Client: The site on this DUF484 family protein from Gammaproteobacteria is largely helical and mixes hydrophobic, polar and charged side chains. How can a nanobody cover the greasy parts without stranding a charge away from water?

The target sequence is: MSNETSAAENIPEATGSGVTAEQVAAFLGANPDFFLDHQELLADLTLPHQSGEAVSLLERQVSVLRERSLHVNTKLGNLLENASKNDQLFEVTRTLVLTLLGAETVEQLAVAVCGTLLRQESVDACKLLLNDSRHSDSTDNLTVDANLDTIFAEVFRLQHTHCGQPEQEQMEILFGAKASDIKSTALCPILANGTPLGILAIGSEQSNYFNVNLDTLFLDFIGHVIAAALEGKLSR

The starting nanobody, numbered sequentially rather than by an antibody scheme, is: QVQLVESGGGLVQVGGSLRLSCVVSGSLFRFAVIGWYRQAPGKRREMVADILNEANIRYAGSVKGRFTISRDNAKKTSYLQMNNVKPEDTGVYYCRLEQSPGYWGQGTQVTVSS

Predicted starting complex, target first:
């Protein structure tokens, strides 16, 4: 039994549309480079071969190559998605840093940082806490308490963003009335040459959200920017 | 302390346009998220739009494509351009600094008539 099936499968639709086999053959003969310009079509064609054992090897090789190509395209799609997410985070970070450079008061810093962070998915609370008594009274996004280095000693010792659930007393200091609703917390120590200046705290009503989803390098970077801005304000 | 004064409300016909303004006192304006909310009679106050900066704007689904929020930091003013208004846009419109403690001005009434 020869490979007549491929010829029979082509005839019903192509002949019915007014294109004949002779016209196709004449066109391809006159355009020997046709498939060089239409490689996607060539890749999709089913080309039967009347060599028994050799047919299996060639078809297997083409199938393996198609599957590898699909796999590579899938991975490329994933990388492009990740790159788009990174570009968005970079733009948010860039815009925030430029805003913080223009801030002249600690309240302005706190408002800008928390305004930005509260727009991130599942961030439900944000507070800047200062370990200093020189600034104005506490506000919705800013707390001033001279004892933060004692109360949160472990956070300052770690010197990087730590995710976890603080003790209830600490939660009340961080988030006040919202403390009971917060199920996941990230604490970024704000340090200048090892000196505790404050804490940037964010909270989520979702359990374990920050342990899985937080890029701590991003928050650590913001903490460093806040520290630099505070040093400038303190000297003024 | 922060004071917010809304203006520009009034009567507008269905399909028409109206521009609301919010003048904000104090030095926090350019650092804060500015929000616009509305309250229809007998309903809860709902967010309409907010703006951090030109690249970071949010709209409620019901107004997306029809309303435009903007801010002018030099004038400490936010604008809400309302185009193609619908009867359900009727209500009192409020602006807010999102980090400001609970201050809501008197609001400005918008009434959409057929």
């Amino acid at each position: 039994m020869s490979n007549e099936t491929s010829a029979a499968e082509n005839i019903p639709e192509a002949t019915g549309s007014g294109v004949t086999a002779e016209q196709v053959a004449a066109f391809l003969g006159a355009n020997p480079d046709f498939f060089l310009d239409h490689q996607e079509l060539l890749a999709d064609l089913t080309l039967p071969h009347q060599s028994g054992e050799a047919v299996s090897l060639l078809e297997r090789q083409v199938s393996v190559l198609r599957e590898r190509s699909l796999h590579v395209n899938t991975k490329l799609g994933n990388l492009l998605e990740n790159a788009s997410k990174n570009d968005q985070l970079f733009e948010v970070t860039r815009t925030l840093v430029l805003t913080l450079l223009g801030a002249e008061t600690v309240e302005q810093l706190a408002v800008a940082v928390c305004g930005t962070l509260l727009r991130q998915e599942s961030v439900d609370a944000c507070k800047l806490l200062l370990n200093d008594s020189r600034h104005s009274d506490s506000t919705d996004n800013l707390t001033v308490d001279a004892n933060l280095d004692t109360i949160f000693a472990e956070v300052f010792r770690l010197q990087h963003t730590h995710c976890g659930q603080p003790e209830q007393e600490q939660m009340e200091i961080l988030f006040g009335a919202k403390a009971s609703d917060i199920k996941s917390t990230a604490l970024c120590p704000i340090l200048a040459n090892g000196t505790p200046l404050g804490i940037l705290a964010i909270g989520s009503e979702q359990s374990n959200y920050f342990n899985v989803n937080l890029d701590t390098l991003f928050l650590d970077f913001i903490g460093h920017v806040i520290a630099a801005a505070l040093e400038g304000k303190l000297s003024r | 302390q922060v004071q917010l004064v809304e203006s520009g409300g009034g009567l507008v016909q269905v399909g028409g346009s109206l521009r609301l303004s919010c003048v904000v006192s104090g030095s926090l304006f350019r650092f804060a998220v500015i929000g616009w909310y509305r309250q229809a009679p007998g309903k809860r106050r709902e967010m309409v739009a907010d703006i951090l900066n030109e690249a970071n704007i949010r709209y409620a689904g019901s107004v997306k494509g029809r309303f435009t929020i903007s801010r002018d930091n030099a004038k400490k003013t936010s604008y809400l351009q309302m185009n193609n208004v619908k009867p359900e846009d009727t209500g009192v419109y409020y602006c807010r600094l999102e980090q400001s403690p609970g201050y809501w001005g008197q609001g400005t009434q918008v009434t959409v008539s057929s």

Consultant: We can weigh that mutant by mutant. The structures and binding effects are all computed estimates that await experimental confirmation.

Client: Evaluate the predicted effect of L28R in CDR1, where the leucine rests against target E107 and Q108.

Consultant: Predicted affinity decreases. The arginine forms a salt bridge with target E107 and CDR2 gains contacts, but binder S27 loses its hydrogen bonds to target Q108. An exposed ion pair may not repay those bonds and the leucine's packing.

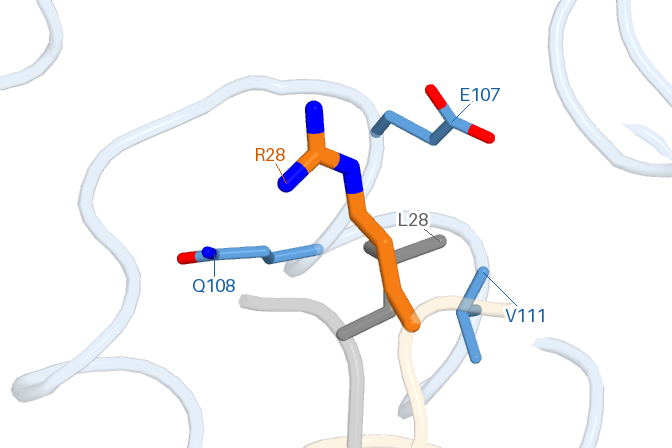
L28R beside target E107, Q108 and V111, with the old side chain gray, the new one orange and target residues blue. The close-ups each come from a single predicted structure, whose polar contacts are dashed; the text goes by what most predictions agree on, which may be fewer bonds.

Client: Does S27T with L28F, F31Y and D50Q gain or lose predicted affinity? Besides the S27 and L28 contacts, this involves F31, lying on target T99, G102, A103, Q108 and A112, and D50, salt-bridged to target R119.

Consultant: It is predicted to lose heavily. No reliable bound arrangement emerges, and the blame cannot be apportioned.

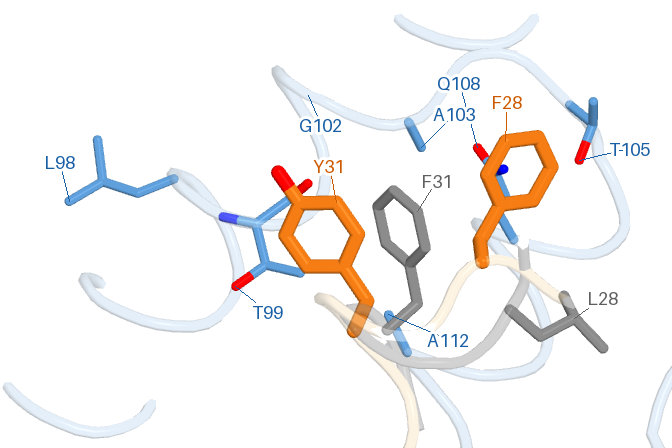
F31Y and L28F overlaid on the earlier pose, near target T99, A103 and Q108.

Client: True or false: R58S weakens predicted binding. This CDR2 arginine leans on target R119 despite their like charges.

Consultant: False; computed binding barely shifts. Serine only grazes target R119, and binder N56 loses packing and a hydrogen bond there. Reduced repulsion may offset the lost contact. The starting nanobody remains the working design.

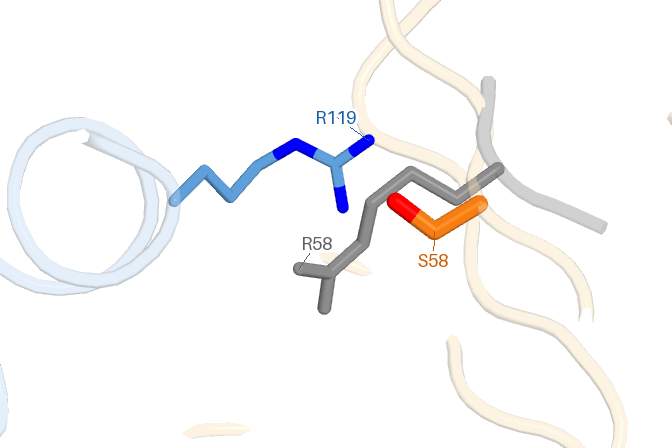
R58S beside target R119.

Client: What does N56S do? The CDR2 asparagine lies against target R119 and hydrogen-bonds to it through both backbone and side chain.

Consultant: Predicted affinity increases, so N56S joins the working design. Serine makes the same interactions, which leaves the gain unexplained by contacts.

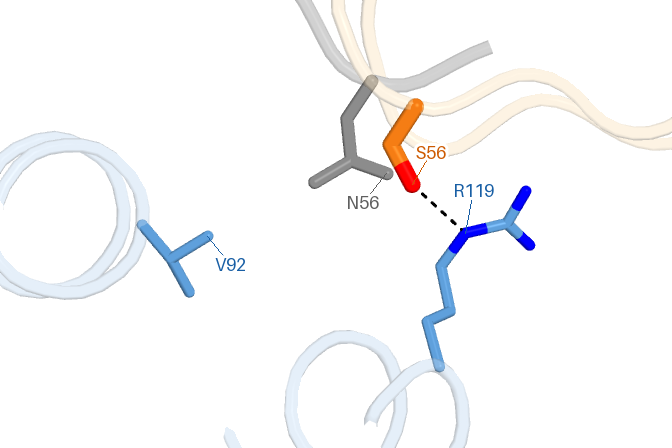
N56S with target V92 and R119.

Client: Is F31Y with A32Y, R58N and Q99K a gain or a loss? F31 covers the patch around target A103, A32 grazes target V111, R58 meets target R119, and Q99 in CDR3 rests on target V111.

Consultant: A large predicted loss, with no dependable pose. F31Y appears in both mutants that lose their pose so far, but it is isolated in neither.

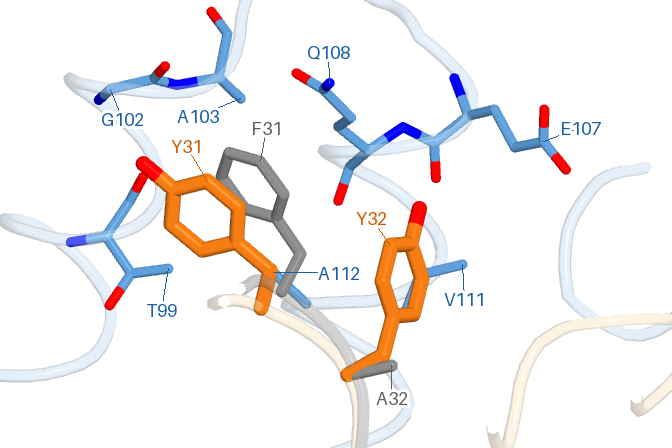
F31Y and A32Y overlaid on the earlier pose, near target T99, Q108 and V111.

Client: True or false: D50K, replacing the CDR2 aspartate paired with target R119, weakens predicted binding.

Consultant: True, modelled binding becomes much weaker, and the nanobody has no clear placement. The likely cause is that an attraction to the arginine turns into repulsion.

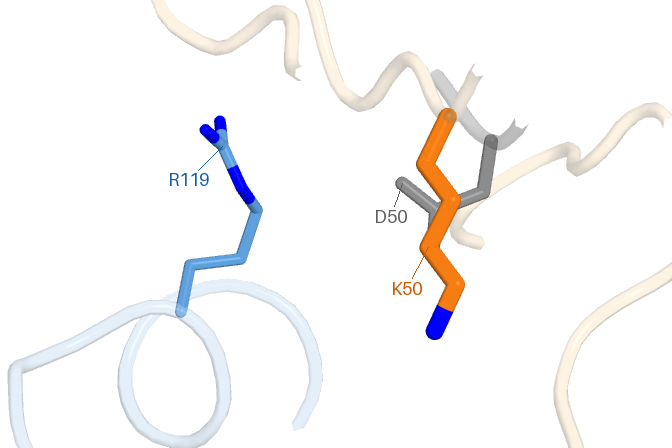
D50K beside target R119.

Client: Evaluate S27A, L28P, F31N and A32M together. S27 hydrogen-bonds to target Q108, L28 and F31 both press against it, and A32 skims target V111.

Consultant: Expected affinity decreases sharply, and no convincing complex forms. Removing an aromatic ring and a hydroxyl while constraining CDR1 with proline could all contribute.

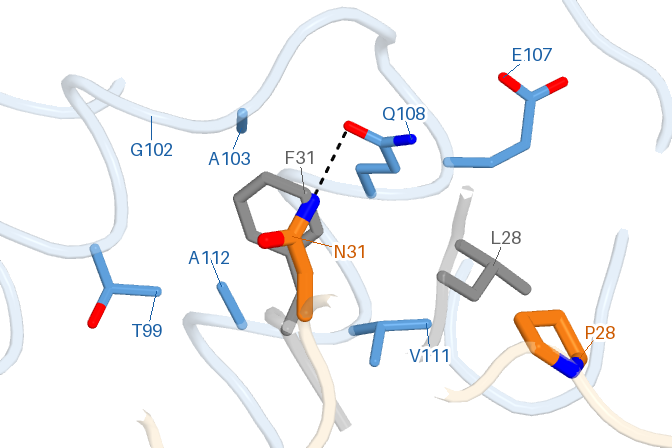
F31N and L28P near target T99, E107, Q108 and A112.

Client: Does P101G gain or lose? This CDR3 proline only brushes target D140.

Consultant: It loses a great deal of predicted affinity. Glycine still brushes target D140 and some contacts appear elsewhere, but S27 lets go of target Q108 and F31 of target A112. Such distant effects suggest that proline holds the loop in a useful shape.

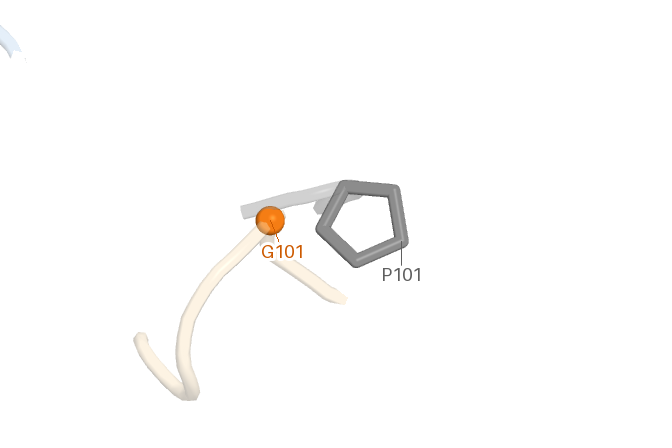
P101G, with the old binder overlaid on the new pose and no target residue near enough to draw.

Client: True or false: R30S, A32F, S56D and Q99K together weaken predicted binding. R30 skims target T99 and G102, A32 lightly and Q99 more fully touch target V111, and S56 hydrogen-bonds to target R119.

Consultant: True, computed binding is far weaker. Without a trustworthy pose, contacts cannot say why. Q99K recurs in a heavy loss, though again in company.

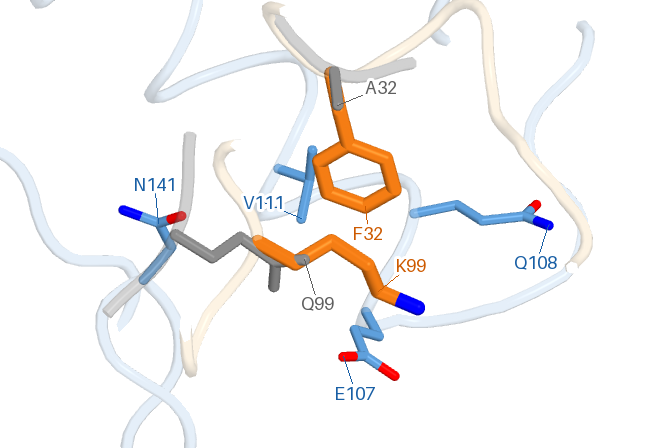
Q99K and A32F overlaid on the earlier pose, near target Q108, V111 and N141.

Client: Evaluate A32Y alone, where the alanine scarcely reaches target V111.

Consultant: Predicted affinity increases, and A32Y is carried forward. Tyrosine settles against target V111, plausibly filling space that alanine leaves empty. The pose shifts: V33 meets target R119, R58 hydrogen-bonds to that residue's backbone, and S56 reaches target T95, while S27 releases target Q108 and L52 eases off target R119. So this substitution alone cannot explain the earlier loss that includes it.

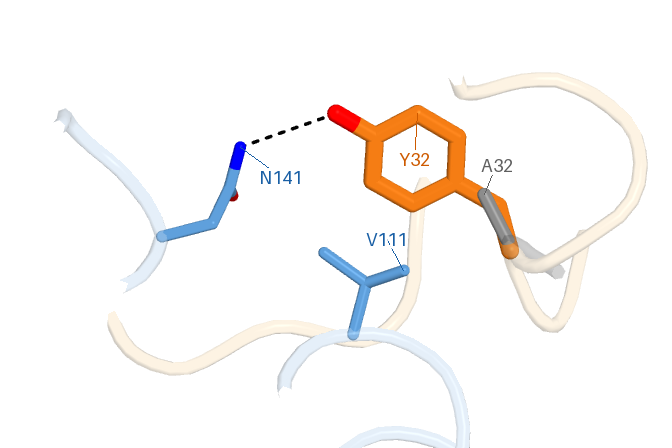
A32Y with target V111 and N141.

Client: Does L52F gain or lose? The CDR2 leucine now makes only glancing contact with target T95, T99, T116 and R119.

Consultant: Neither gain nor loss is predicted, so the working design stands. The ring lies against target T95, L96, T99 and A112, but the added contact brings no evident benefit.

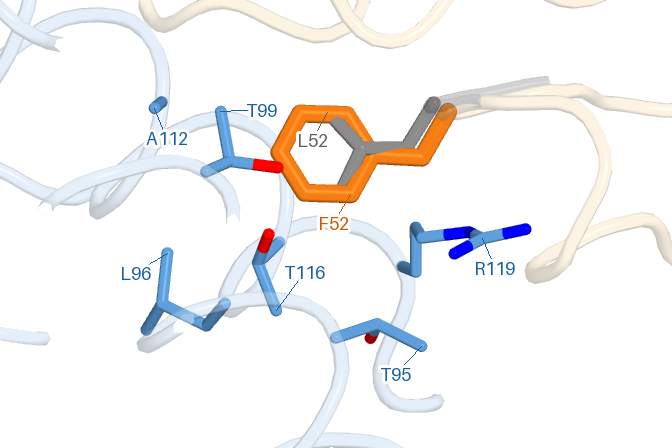
L52F among target T95, L96, T99 and A112.

Client: True or false: E98F weakens predicted binding. This CDR3 glutamate hovers at the edge of target C114, G115 and L118.

Consultant: False; modelled binding hardly moves, and the mutant is set aside. Phenylalanine covers target G115, L118 and R119, so there seems to be room for a ring.

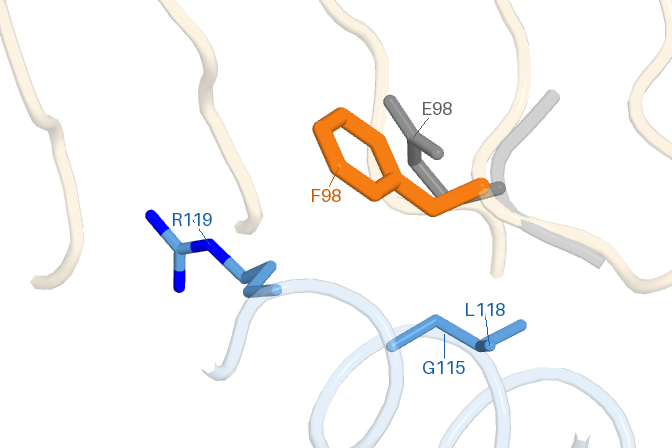
E98F with target G115, L118 and R119.

Client: Evaluate F31L, L52W, N53Q and Y103R. F31 sits on target T99, G102, A103 and Q108. L52 and N53 lightly touch the area of target T95 and T99, and Y103 grazes target D140 and N141.

Consultant: Computed affinity decreases. W52 meets target T95, L96 and R119, Q53 hydrogen-bonds to target T99, and R103 pairs with target D140. However, L31 retains only target Q108, and S56 and S100 lose packing. Those losses may outweigh the additions, though no single cause is isolated.

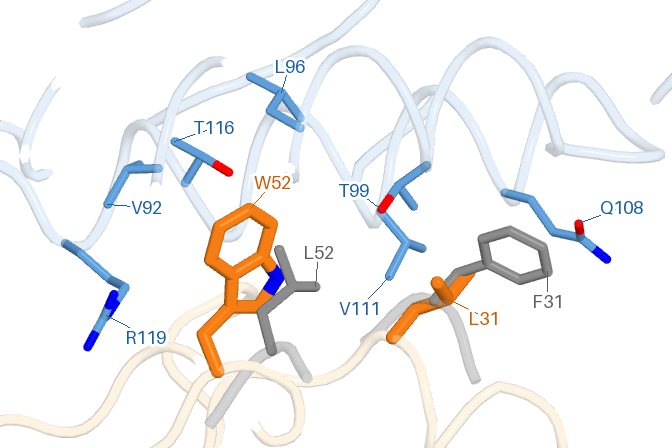
F31L and L52W near target L96, T99, Q108 and R119.

Client: Is L52F with S56V, E98F and G102D a gain or a loss? L52 and E98 have their glancing contacts, S56 touches target T95 and hydrogen-bonds to target R119, and binder G102 has no lasting contact.

Consultant: It gains predicted affinity, and all four enter the working design. F52 spans target T95, L96, T99, A112 and T116. V56 trades its hydrogen bonds for packing against target E91, V92 and T95. F98 covers target G115, L118 and R119, while D102 makes no steady contact. Since each phenylalanine is neutral alone, the gain may come from their combination, from S56V or G102D, or from all of them.

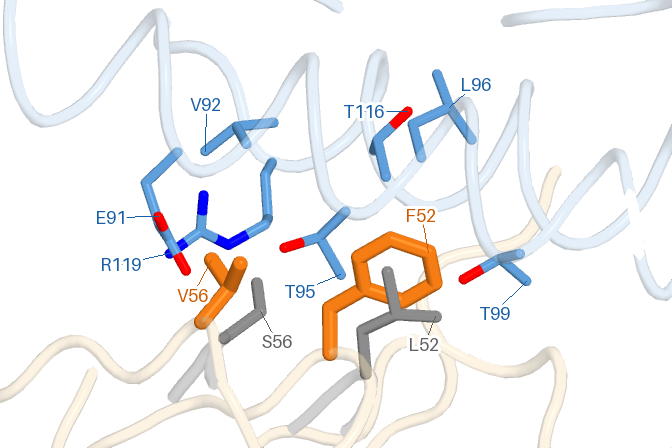
L52F and S56V near target E91, V92, T95 and L96.

Client: True or false: F52Y, A55G, S100G and P101Q together weaken predicted binding. F52 has that broad footprint, A55 skims target E91 and T95, S100 rests on target A125, and P101 on target D140.

Consultant: True, it is expected to bind more weakly. Y52 keeps only target T95 and L96, and the other new residues touch little or nothing. The hydroxyl may fit poorly, or the loops may become too flexible.

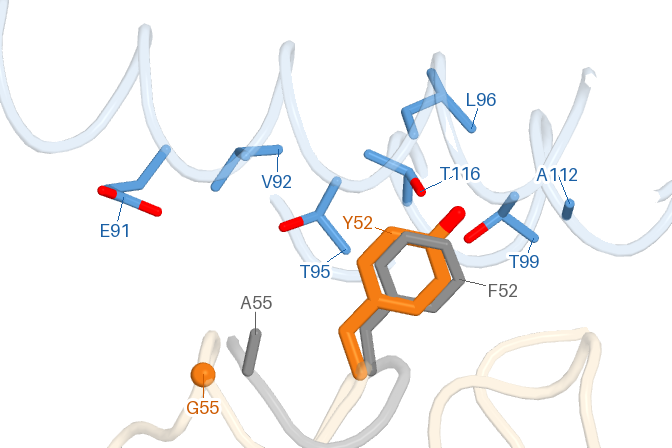
F52Y and A55G near target E91, T95, L96 and T99.

Client: Evaluate D50Q, F52N, Q99D and Y103F. D50 pairs with target R119, F52 covers the patch around target L96, Q99 hydrogen-bonds to target N141 and the V111 backbone, and Y103 to target D140.

Consultant: Predicted affinity decreases greatly, leaving no credible pose. Giving up a salt bridge, aromatic packing and hydrogen bonding at once is probably too much.

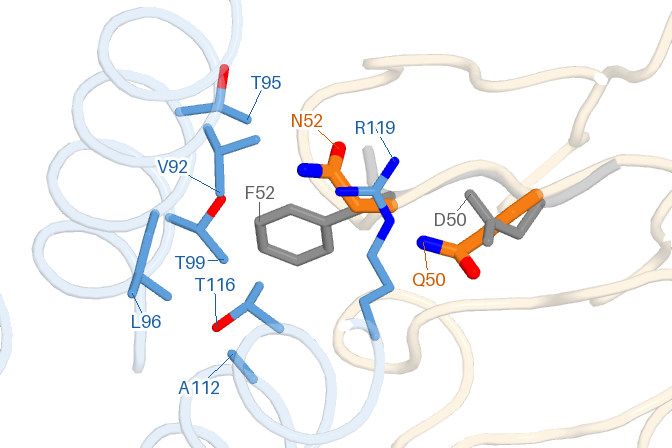
F52N and D50Q overlaid on the earlier pose, near target T95, L96 and R119.

Client: Which design comes out best overall?

Consultant: The one carrying A32Y, L52F, N56V (by way of serine), E98F and G102D. It is predicted to bind far better than the start, with a confidently modelled interface.

Its sequence is: QVQLVESGGGLVQVGGSLRLSCVVSGSLFRFYVIGWYRQAPGKRREMVADIFNEAVIRYAGSVKGRFTISRDNAKKTSYLQMNNVKPEDTGVYYCRLFQSPDYWGQGTQVTVSS

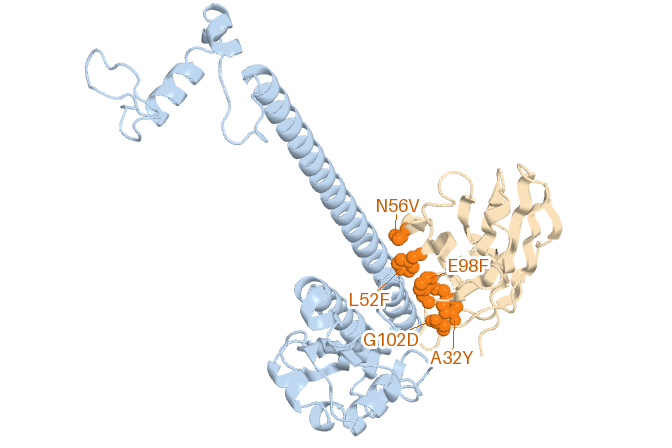
The whole final complex, with the target pale blue, the binder pale orange and side chains that differ from the start as orange spheres.

Client: What does this target want from a binder?

Consultant: The predictions favor broad hydrophobic cover of the helices, together with an acidic residue at binder position 50 facing target R119. Single substitutions support keeping D50, placing tyrosine at 32 against target V111, and retaining leucine at 28 and proline at 101. Evidence from combined substitutions is less specific, but favors phenylalanine at 31, 52 and 98, a compact valine at 56, and hydrogen-bonding side chains at 99 and 103.

The predictions argue against a positive charge at 50 or 28, glycine at 101, and combinations that replace F31. They also caution against judging a substitution by its new contacts, since an added ring or salt bridge can leave predicted affinity unchanged or lower.